# Reading a Helical Face: An Antibody Against a Mycobacterial ANTAR Domain

Our target was an ANTAR domain-containing protein from Mycobacteriaceae, and the chain shown may be just one domain of it. ANTAR domains are best known as small helical RNA-binding modules in bacterial gene regulation.

Target: MAEEIRQLQRALETRDVIGQAKGMLMERFDIDAAAAFDLQVRLSQTLSTPLAEPAHKLIQIDHPNR

The binder was an antibody Fv, a VH paired with a VL, numbered sequentially along each chain.

Starting design: VH: QVQLVQSGAEVKKPGASVKVSCKASGYTFTSHHITWVRQAPGQGLEWMGWINPNSGGTNYAQRLQGRVTMTTDTSTSTAYMELRSLRSDDTAVYYCARIIFFDDVPGSAALDPWGQGTLVTVSS VL: DIQMTQSPSSLSASVGDRVTITCRASQSVNIYLNWYQQKPGKAPKLLISAASSLQSGVPSRFSGSGSGTDFTLTISSLQPDDFATYYCQQSKRKPFTFGQGTKLEIK

Computed backbone of the complex, before any changes:
């Protein structure tokens, strides 16, 4: 029960971070959500990292101490 | 090899319009915005705006709003920039350039490559 | 719009010199700053993206640094091919504005 709740909270946080980074790319470059997500996917594939990691980095670059 | 090849130089009178073309090759045309940048003689670079060839969406510099139209023809991989109501201070070299993204720095973009430039001279 | 101010506007230097050009943004652009080189009659060429990322084929004597509002382009040992005008450009927020340029001339 506590382990399942913890895993769900991590999954929701990960999705929120990816969504926030996606919105930042959409606004910066006038691209739709699909194109912004494709950028995130390509970055994740190139760096061989989980999708959330480049999203966290984008947020940290743009909004340091957050 | 990625290339952007622009149409030839033009001479126009004040009040006329000009339409410059930019033919892309060597990449998937619809995957990258085309940016237009102009440079008056002896002056710096001025961002004019961009077009997303996938959606047709545009973003124009405020001082050019209402006078500029950017379009694409995806069947020929060609971008166009039209500037209307020309004035003598529109005399410049007009460049197209491709926006690229960097797979190692999230959110980073730059212009690469650039077309060779198109001189537009506006004189009475 | 974010204004980009370059310094100096022009500069004379000799082959072998170390050259530093600065670019200041009117508000933070984080690391989203590019440097271009332009020779007379030619289109600009991308040298550096994301403040410090050297583009493929650009000589290692070129380097960039900075974040936030203050950025530098450095040429460690000037070569004849480096006499050109240099532009910074921010890519944080549309419109992606350029600096006024720095003309680097042979002394």
């Amino acid at each position: 029960m506590a382990e399942e709740i913890r895993q769900l909270q991590r999954a929701l946080e990960t999705r929120d971070v990816i969504g926030q980074a996606k919105g930042m790319l959409m606004e910066r470059f006038d691209i739709d959500a699909a194109a912004a997500f494709d950028l995130q996917v390509r970055l994740s594939q190139t760096l061989s990292t989980p999708l959330a990691e480049p999203a966290h980095k984008l947020i940290q670059i743009d909004h340091p101490n957050r | 090899q990625v290339q952007l090849v622009q149409s030839g130089a033009e001479v126009k009178k004040p009040g006329a319009s000009v339409k410059v073309s930019c033919k892309a090759s060597g990449y998937t045309f619809t995957s990258h915005h085309i940016t237009w940048v102009r440079q008056a003689p002896g002056q710096g670079l001025e961002w004019m705006g961009w077009i997303n060839p996938n959606s047709g969406g545009t973003n124009y510099a405020q001082r050019l709003q209402g006078r500029v139209t950017m379009t694409t023809d995806t069947s020929t991989s060609t971008a166009y920039m039209e500037l209307r109501s020309l004035r003598s201070d529109d005399t410049a070299v007009y460049y197209c350039a491709r926006i690229i993204f960097f797979d190692d720095v999230p959110g980073s973009a730059a212009l690469d490559p650039w077309g060779q430039g198109t001189l537009v001279t506006v004189s009475s | 719009d974010i204004q980009m101010t370059q310094s100096p506007s022009s500069l004379s230097a000799s082959v072998g010199d170390r050259v530093t050009i600065t670019c200041r943004a009117s508000q933070s652009v984080n690391i989203y700053l590019n440097w271009y080189q332009q020779k007379p009659g030619k289109a600009p060429k991308l040298l550096i993206s994301a403040a410090s990322s050297l583009q493929s084929g650009v000589p290692s004597r070129f380097s960039g640094s900075g974040s936030g509002t203050d950025f530098t382009l450095t040429i460690s040992s000037l070569q004849p091919d480096d006499f050109a005008t240099y532009y910074c450009q921010q890519s944080k927020r549309k419109p992606f504005t350029f600096g006024q340029g720095t003309k680097l001339e042979i002394k």

Structures and outcomes alike were computed, with a model judging each interface; nothing was measured, and whether any of these designs really binds is unknown.

The site was mostly helical. Greasy residues (L25, F29, L39, L43, L47, L58, I61) sat among charged ones (E27, R28, R42, K57, D62), and a short loop, D30 to D32, added two more acids. In the starting model, VH covered much of the greasy surface through CDR-H3 and reached D30 through CDR-H2. VL worked around E27, R28, I61 and D62. Each round below tested substitutions on the running best, which at first was the starting design.

## The VL Edge: R28, D62 and the Acids Nearby

The first round combined VH F101D + VL Y32F + VL K94M. With these in place, the binder was predicted to underperform the running best by a wide margin, so none was kept. F101, in CDR-H3, had rested against F29 and L39. Y32, in CDR-L1, had hydrogen-bonded to R28 and D62, while K94, in CDR-L3, had formed salt bridges with E27 and D30. None of the three replacements had a settled placement in the model. One likely factor was charge: methionine cannot replace lysine's salt bridges.

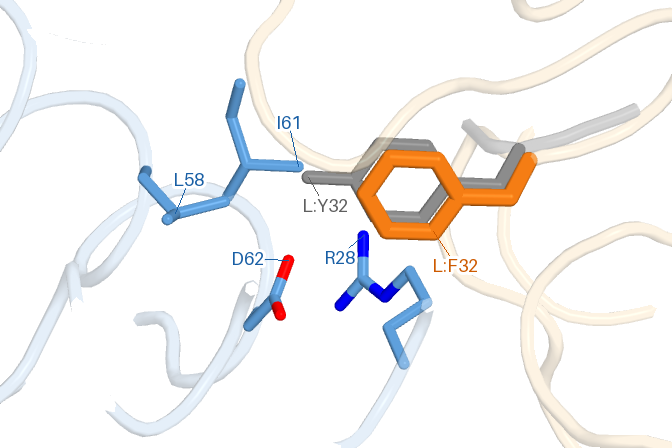
VL Y32F laid onto the earlier design's pose, near target residues R28, L58, I61 and D62, with the old side chain gray, the new one orange and the target blue. Here and below, any dashes link polar atoms that lie close in one sampled model; only those that persist from model to model count as bonds in the text.

Next came VL N30G + VL Y32V, both in CDR-L1. Under this pair, the predicted affinity moved plainly downward, and the starting design remained the running best. N30 had hydrogen-bonded to the backbone of I61 and touched D62; glycine only grazed I61. Y32 had bonded to R28 and D62, but valine merely brushed R28. The probable reason is that neither new residue has a polar side chain to make those hydrogen bonds.

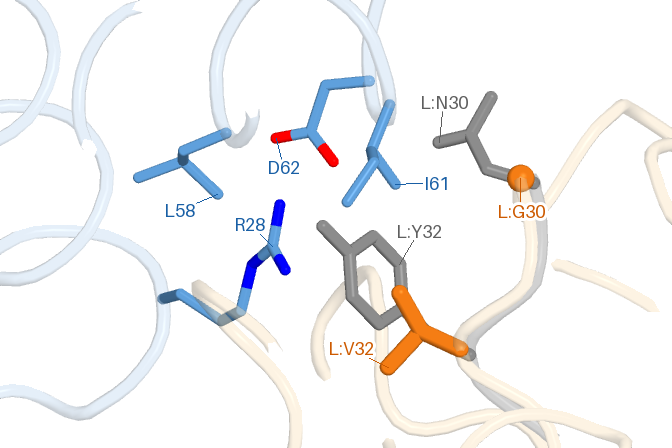
VL Y32V and N30G beside target residues R28, L58, I61 and D62.

It was VH D103S + VL N30S + VL K94E that was evaluated next, and the resulting binder was predicted to be a far looser binder of the target than the running best. Nothing was carried forward. D103, in CDR-H3, had rested against T46, and all three new residues lacked a dependable position in the model. At position 94, the swap replaced a positive charge with a negative one facing E27 and D30, so repulsion probably contributed.

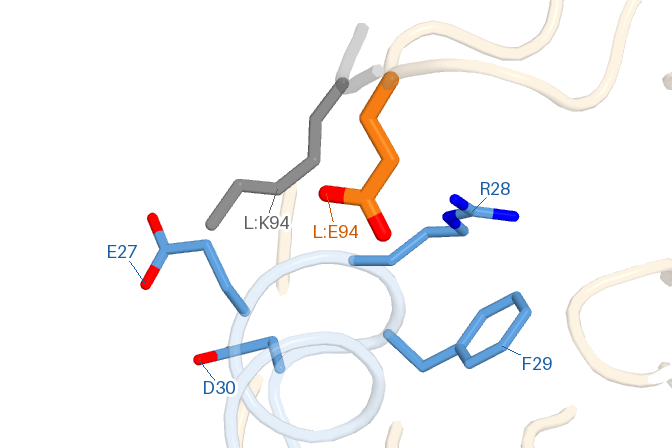
VL K94E and the surrounding target residues E27, R28, F29 and D30.

## The Tip of CDR-H3 and VL Position 30

The following round joined VH F102M + VH V105T + VL N30D. With this trio installed, the binder was predicted to prove superior, and all three substitutions entered the running best. The contacts did not explain why. Both CDR-H3 positions made only light contact around L43, before and after, with T105 also grazing I61. D30 of VL stayed against I61 but lost the hydrogen bond to its backbone, and it sat near D62, a fellow acid. Y32 lost its hydrogen bonds to R28 and D62 as well. No single substitution can be credited.

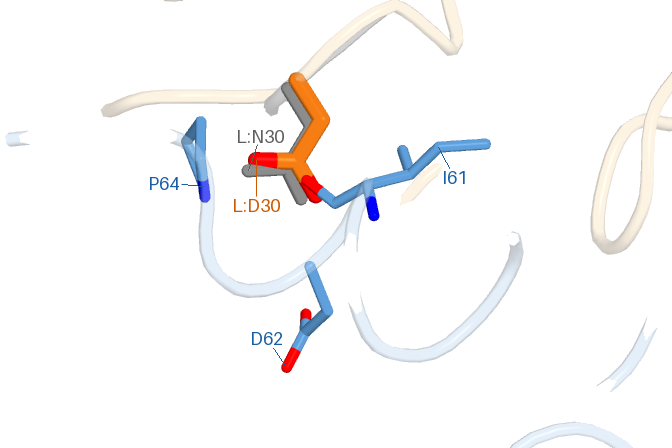
VL N30D near target residues I61, D62 and P64.

VH F101D returned, this time as VH F101D + VL Y32G. With the pair in place, the binder was predicted to underperform the running best by a large margin, and both were dropped. F101 had covered F29 and L39, while Y32 had lain against R28 and I61. The model placed neither replacement with confidence. An acid is a poor match for a greasy patch, which may be part of the reason, though glycine also removed the whole tyrosine side chain.

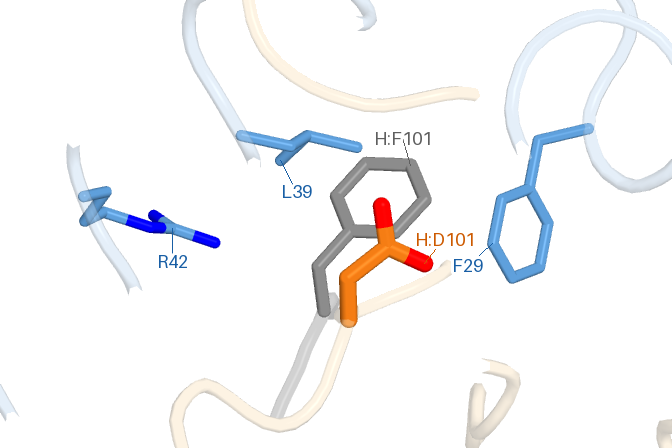
VH F101D laid onto the earlier design's pose, with target residues F29, L39 and R42.

Position 30 came up again in VL D30A + VL S91Q. Under these substitutions, the predicted affinity moved upward, and both joined the running best. A30 kept its contact with I61, while Q91, in CDR-L3, lightly touched R28 and F29. Around them, Y32 regained its hydrogen bond to D62, K92 settled against D62, and K94 also reached R28. Removing a negative charge from beside D62 plausibly helped, but S91Q changed in the same round, so the credit stays shared.

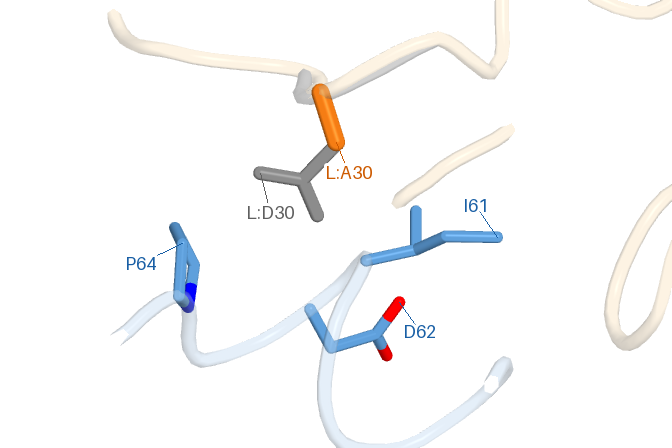
VL D30A beside target residues I61, D62 and P64.

## Both Chains Around F29, T46 and I61

It was VH D103G + VH A109G + VL Y32Q that was evaluated next, and the result was predicted to be a much looser binder of the target than the running best. All three were discarded. Q32 matched the tyrosine's listed contacts: R28, I61 and a hydrogen bond to D62. The losses were on VH, where G103 left T46 and only skimmed L47, and G109 barely met F29. P106 also let go of P54 and L58, and N52 lost its hydrogen bond to the backbone of D30. The two glycines, having no side chains, probably left less to hold the surface, despite new contacts from W50 and M102.

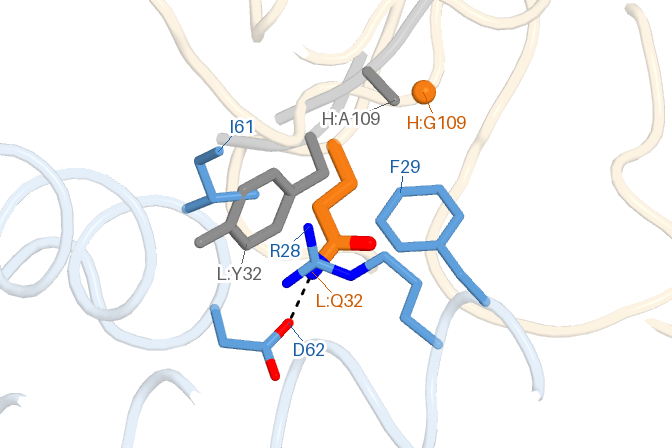
VL Y32Q and VH A109G, with the old binder laid onto the new pose, near target residues R28, F29, I61 and D62.

Then came VH P106V + VL I31V. With both installed, the binder was predicted to prove plainly inferior, so the running best was unchanged. V106 kept L43, P54 and L58 but lost K57. V31, in CDR-L1, only grazed I61, where isoleucine had rested firmly. D103 also left T46, although Y32 gained a hydrogen bond to R28. Valine is smaller than isoleucine, which may explain the weaker contact with I61.

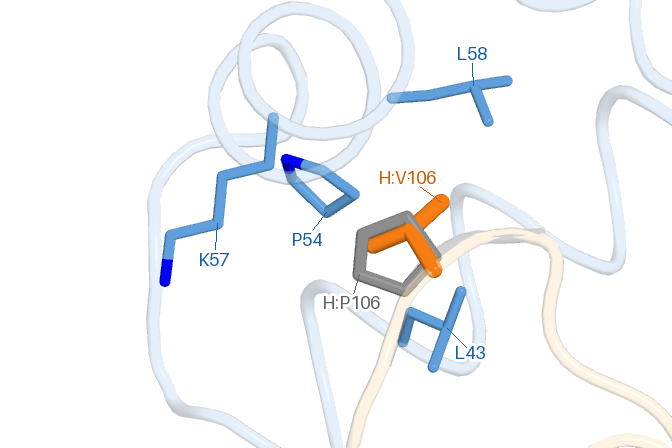
VH P106V among target residues L43, P54, K57 and L58.

The next combination was VH F101Q + VL I31F + VL F96Y. With it in place, the binder was predicted to underperform the running best badly, and nothing was kept. F101 had covered F29 and L39, I31 had touched I61, and F96, in CDR-L3, had lain against R28 and F29. None of the new side chains had a settled position. Glutamine is polar where F101 had faced greasy residues, a probable handicap, but the round cannot separate it from the other two.

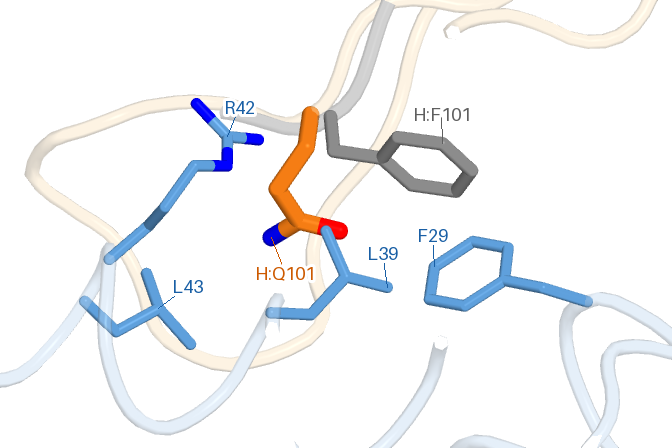
VH F101Q near target residues F29, L39, R42 and L43.

## The Middle of CDR-H3 over L43, P54 and L58

Three neighbors in CDR-H3 changed together: VH F101Y + VH P106S + VH G107S. Under them, the predicted affinity moved sharply downward, and the running best stood. Y101 kept both F29 and L39. S106 held only L58, losing L43, P54 and K57. S107 still hydrogen-bonded to R28 and newly touched L25 and L58. Across the interface, K92 lost its backbone hydrogen bond to R28. Serine is small and polar, so it probably covered the greasy patch less well than proline.

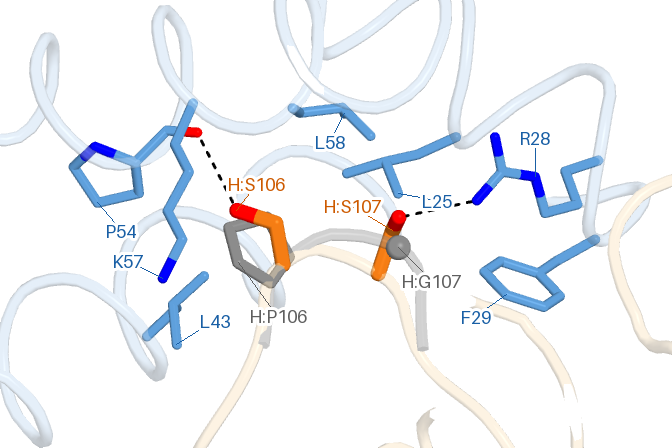
VH P106S and G107S with target residues L25, R28, F29, L43, P54, K57 and L58.

It was VH D103Y + VH P106R that was evaluated next, and the resulting binder was predicted to be far looser than the running best. Neither was retained. Y103 gave up T46 for L39 and R42, including a hydrogen bond to R42. R106 lost L43, P54 and L58, keeping K57 and adding I61. N59, in CDR-H2, lost its hydrogen bond to D30. Arginine beside K57 set two positive charges close together, a likely penalty.

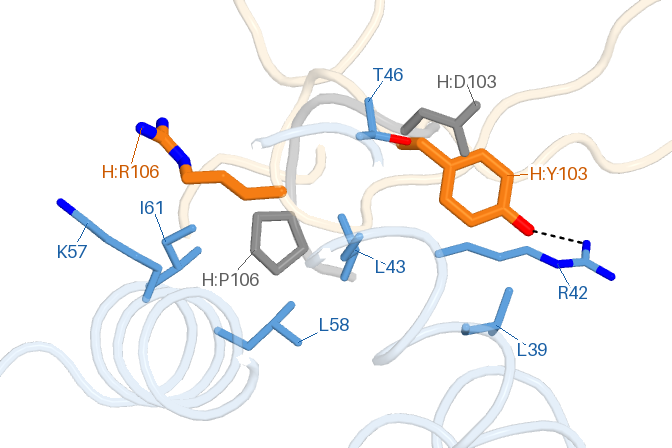
VH P106R and D103Y among target residues L39, R42, L43, T46, K57, L58 and I61.

## The VH Grip on the D30 Loop, and F101 Again

The next round brought VH H33L + VH W50L + VH G107K. With all three installed, the binder was predicted to prove greatly inferior, and all were set aside. H33, in CDR-H1, had hydrogen-bonded to the backbone of F29. W50, in CDR-H2, had lain against F29 and D30 and hydrogen-bonded to D30, and the backbone of G107 had bonded to R28. The model found no reliable placement for the replacements. Leucine's side chain cannot form hydrogen bonds, which probably cost the grip on this loop.

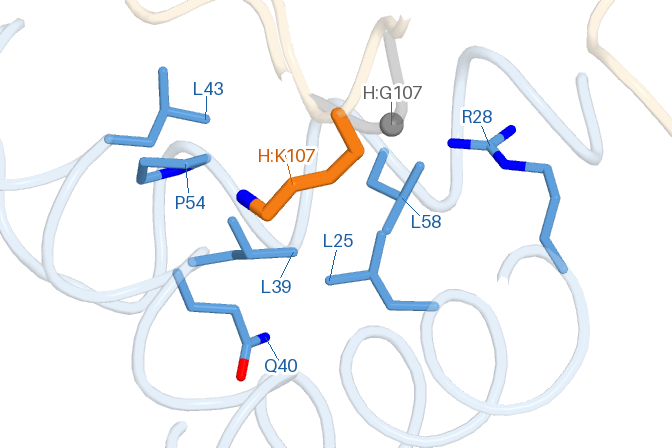
VH G107K near target residues L25, R28, L39, Q40, L43, P54 and L58.

VH F101Y reappeared in VH F101Y + VL F96D. With this pair in place, the binder was predicted to roughly match the running best, which was left as it was. Y101 again covered F29 and L39, while D96 had no lasting contact with the target. H33 gained a hydrogen bond to the backbone of D30, and Y32 gained one to R28, but K94 lost its contact with R28. Gains and losses may simply have offset each other.

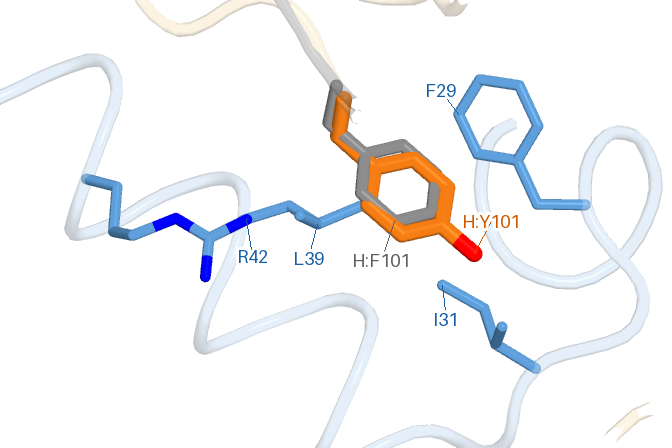
VH F101Y beside target residues F29, I31, L39 and R42.

## Last Looks at R28 and the P54–L58 Patch

VH G107D + VL I31L + VL K94Y followed. Under these substitutions, the predicted affinity moved steeply downward, and none was adopted. They replaced the residue whose backbone bonded to R28, the isoleucine against I61, and the lysine bridging E27 and D30. None of the newcomers was confidently placed. Tyrosine lacks lysine's positive charge, so losing those salt bridges was probably costly.

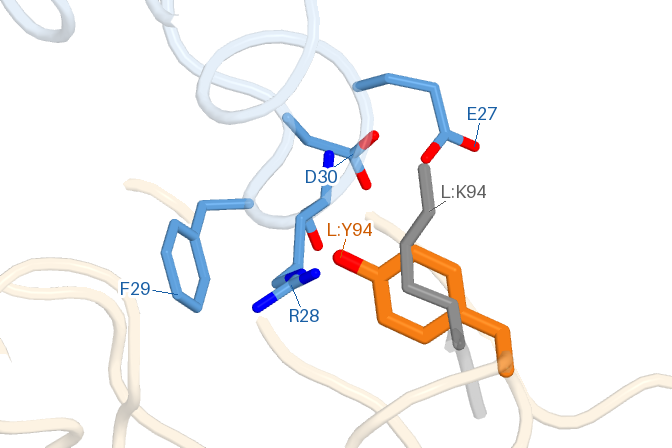
VL K94Y laid onto the earlier design's pose, with target residues E27, R28, F29 and D30.

The last round paired VH N54R + VH P106Y. It was this pair that was evaluated, and the result was predicted to be a much looser binder of the target than the running best, so neither was kept. R54, in CDR-H2, brushed D32 and A35. Y106 lost L43 but kept P54, K57 and L58 and added L47 and I61. K94 lost its contact with R28. The contacts do not account for so large a drop.

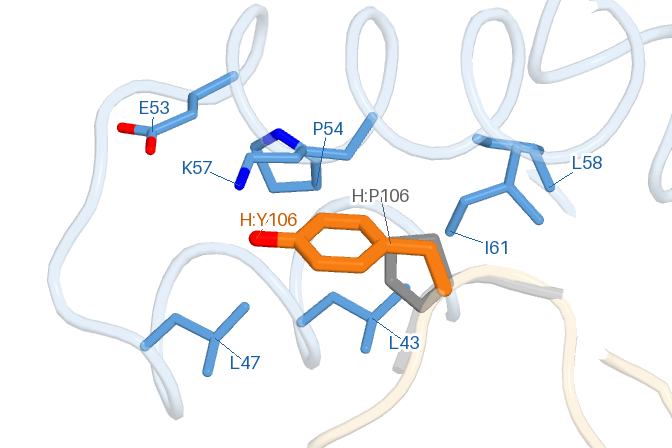
VH P106Y among target residues L43, L47, E53, P54, K57, L58 and I61.

The overall best was therefore the design left by the D30A + S91Q round. It carried VH F102M and V105T with VL N30A and S91Q, was predicted to bind better than the start, and had a moderately confident modelled interface.

Final design: VH: QVQLVQSGAEVKKPGASVKVSCKASGYTFTSHHITWVRQAPGQGLEWMGWINPNSGGTNYAQRLQGRVTMTTDTSTSTAYMELRSLRSDDTAVYYCARIIFMDDTPGSAALDPWGQGTLVTVSS VL: DIQMTQSPSSLSASVGDRVTITCRASQSVAIYLNWYQQKPGKAPKLLISAASSLQSGVPSRFSGSGSGTDFTLTISSLQPDDFATYYCQQQKRKPFTFGQGTKLEIK

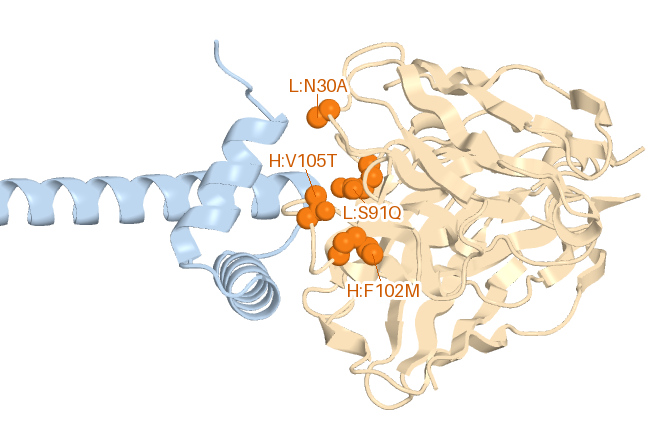
The whole final complex, with the target pale blue, the binder pale orange and the side chains that differ from the start shown as orange spheres.

## What This Target Wants from a Binder

The predictions favor an aromatic side chain at VH 101, over F29 and L39. Aspartate and glutamine appeared only in much weaker designs, while tyrosine held its contacts and was tolerated in one of two combinations. They also favor proline at VH 106, against L43, P54, K57 and L58: valine, serine, arginine and tyrosine all accompanied losses, even when tyrosine touched more of the target.

At VL 94, a positive charge suits E27 and D30; methionine, glutamate and tyrosine all appeared in far weaker designs. At VL 32, tyrosine is the safest choice beside R28, I61 and D62, though glutamine kept the same contacts and its round had other changes. Isoleucine at VL 31 fits I61, and no replacement there came out ahead.

VL 30 is more forgiving. Alanine sits in the best design, and an acid near D62 is best avoided, although aspartate was part of one improvement. VH 33 and 50 appear to favor side chains that can hydrogen-bond around F29 and D30. VH 103, 107 and 109 are best left as aspartate, glycine and alanine. VL 96 looks less critical, since aspartate there came with a near tie.

Almost all of this rests on substitutions made together, so each position's share remains uncertain. The broad advice is to meet grease with grease, meet the acids with lysine, and keep added positive charge away from K57.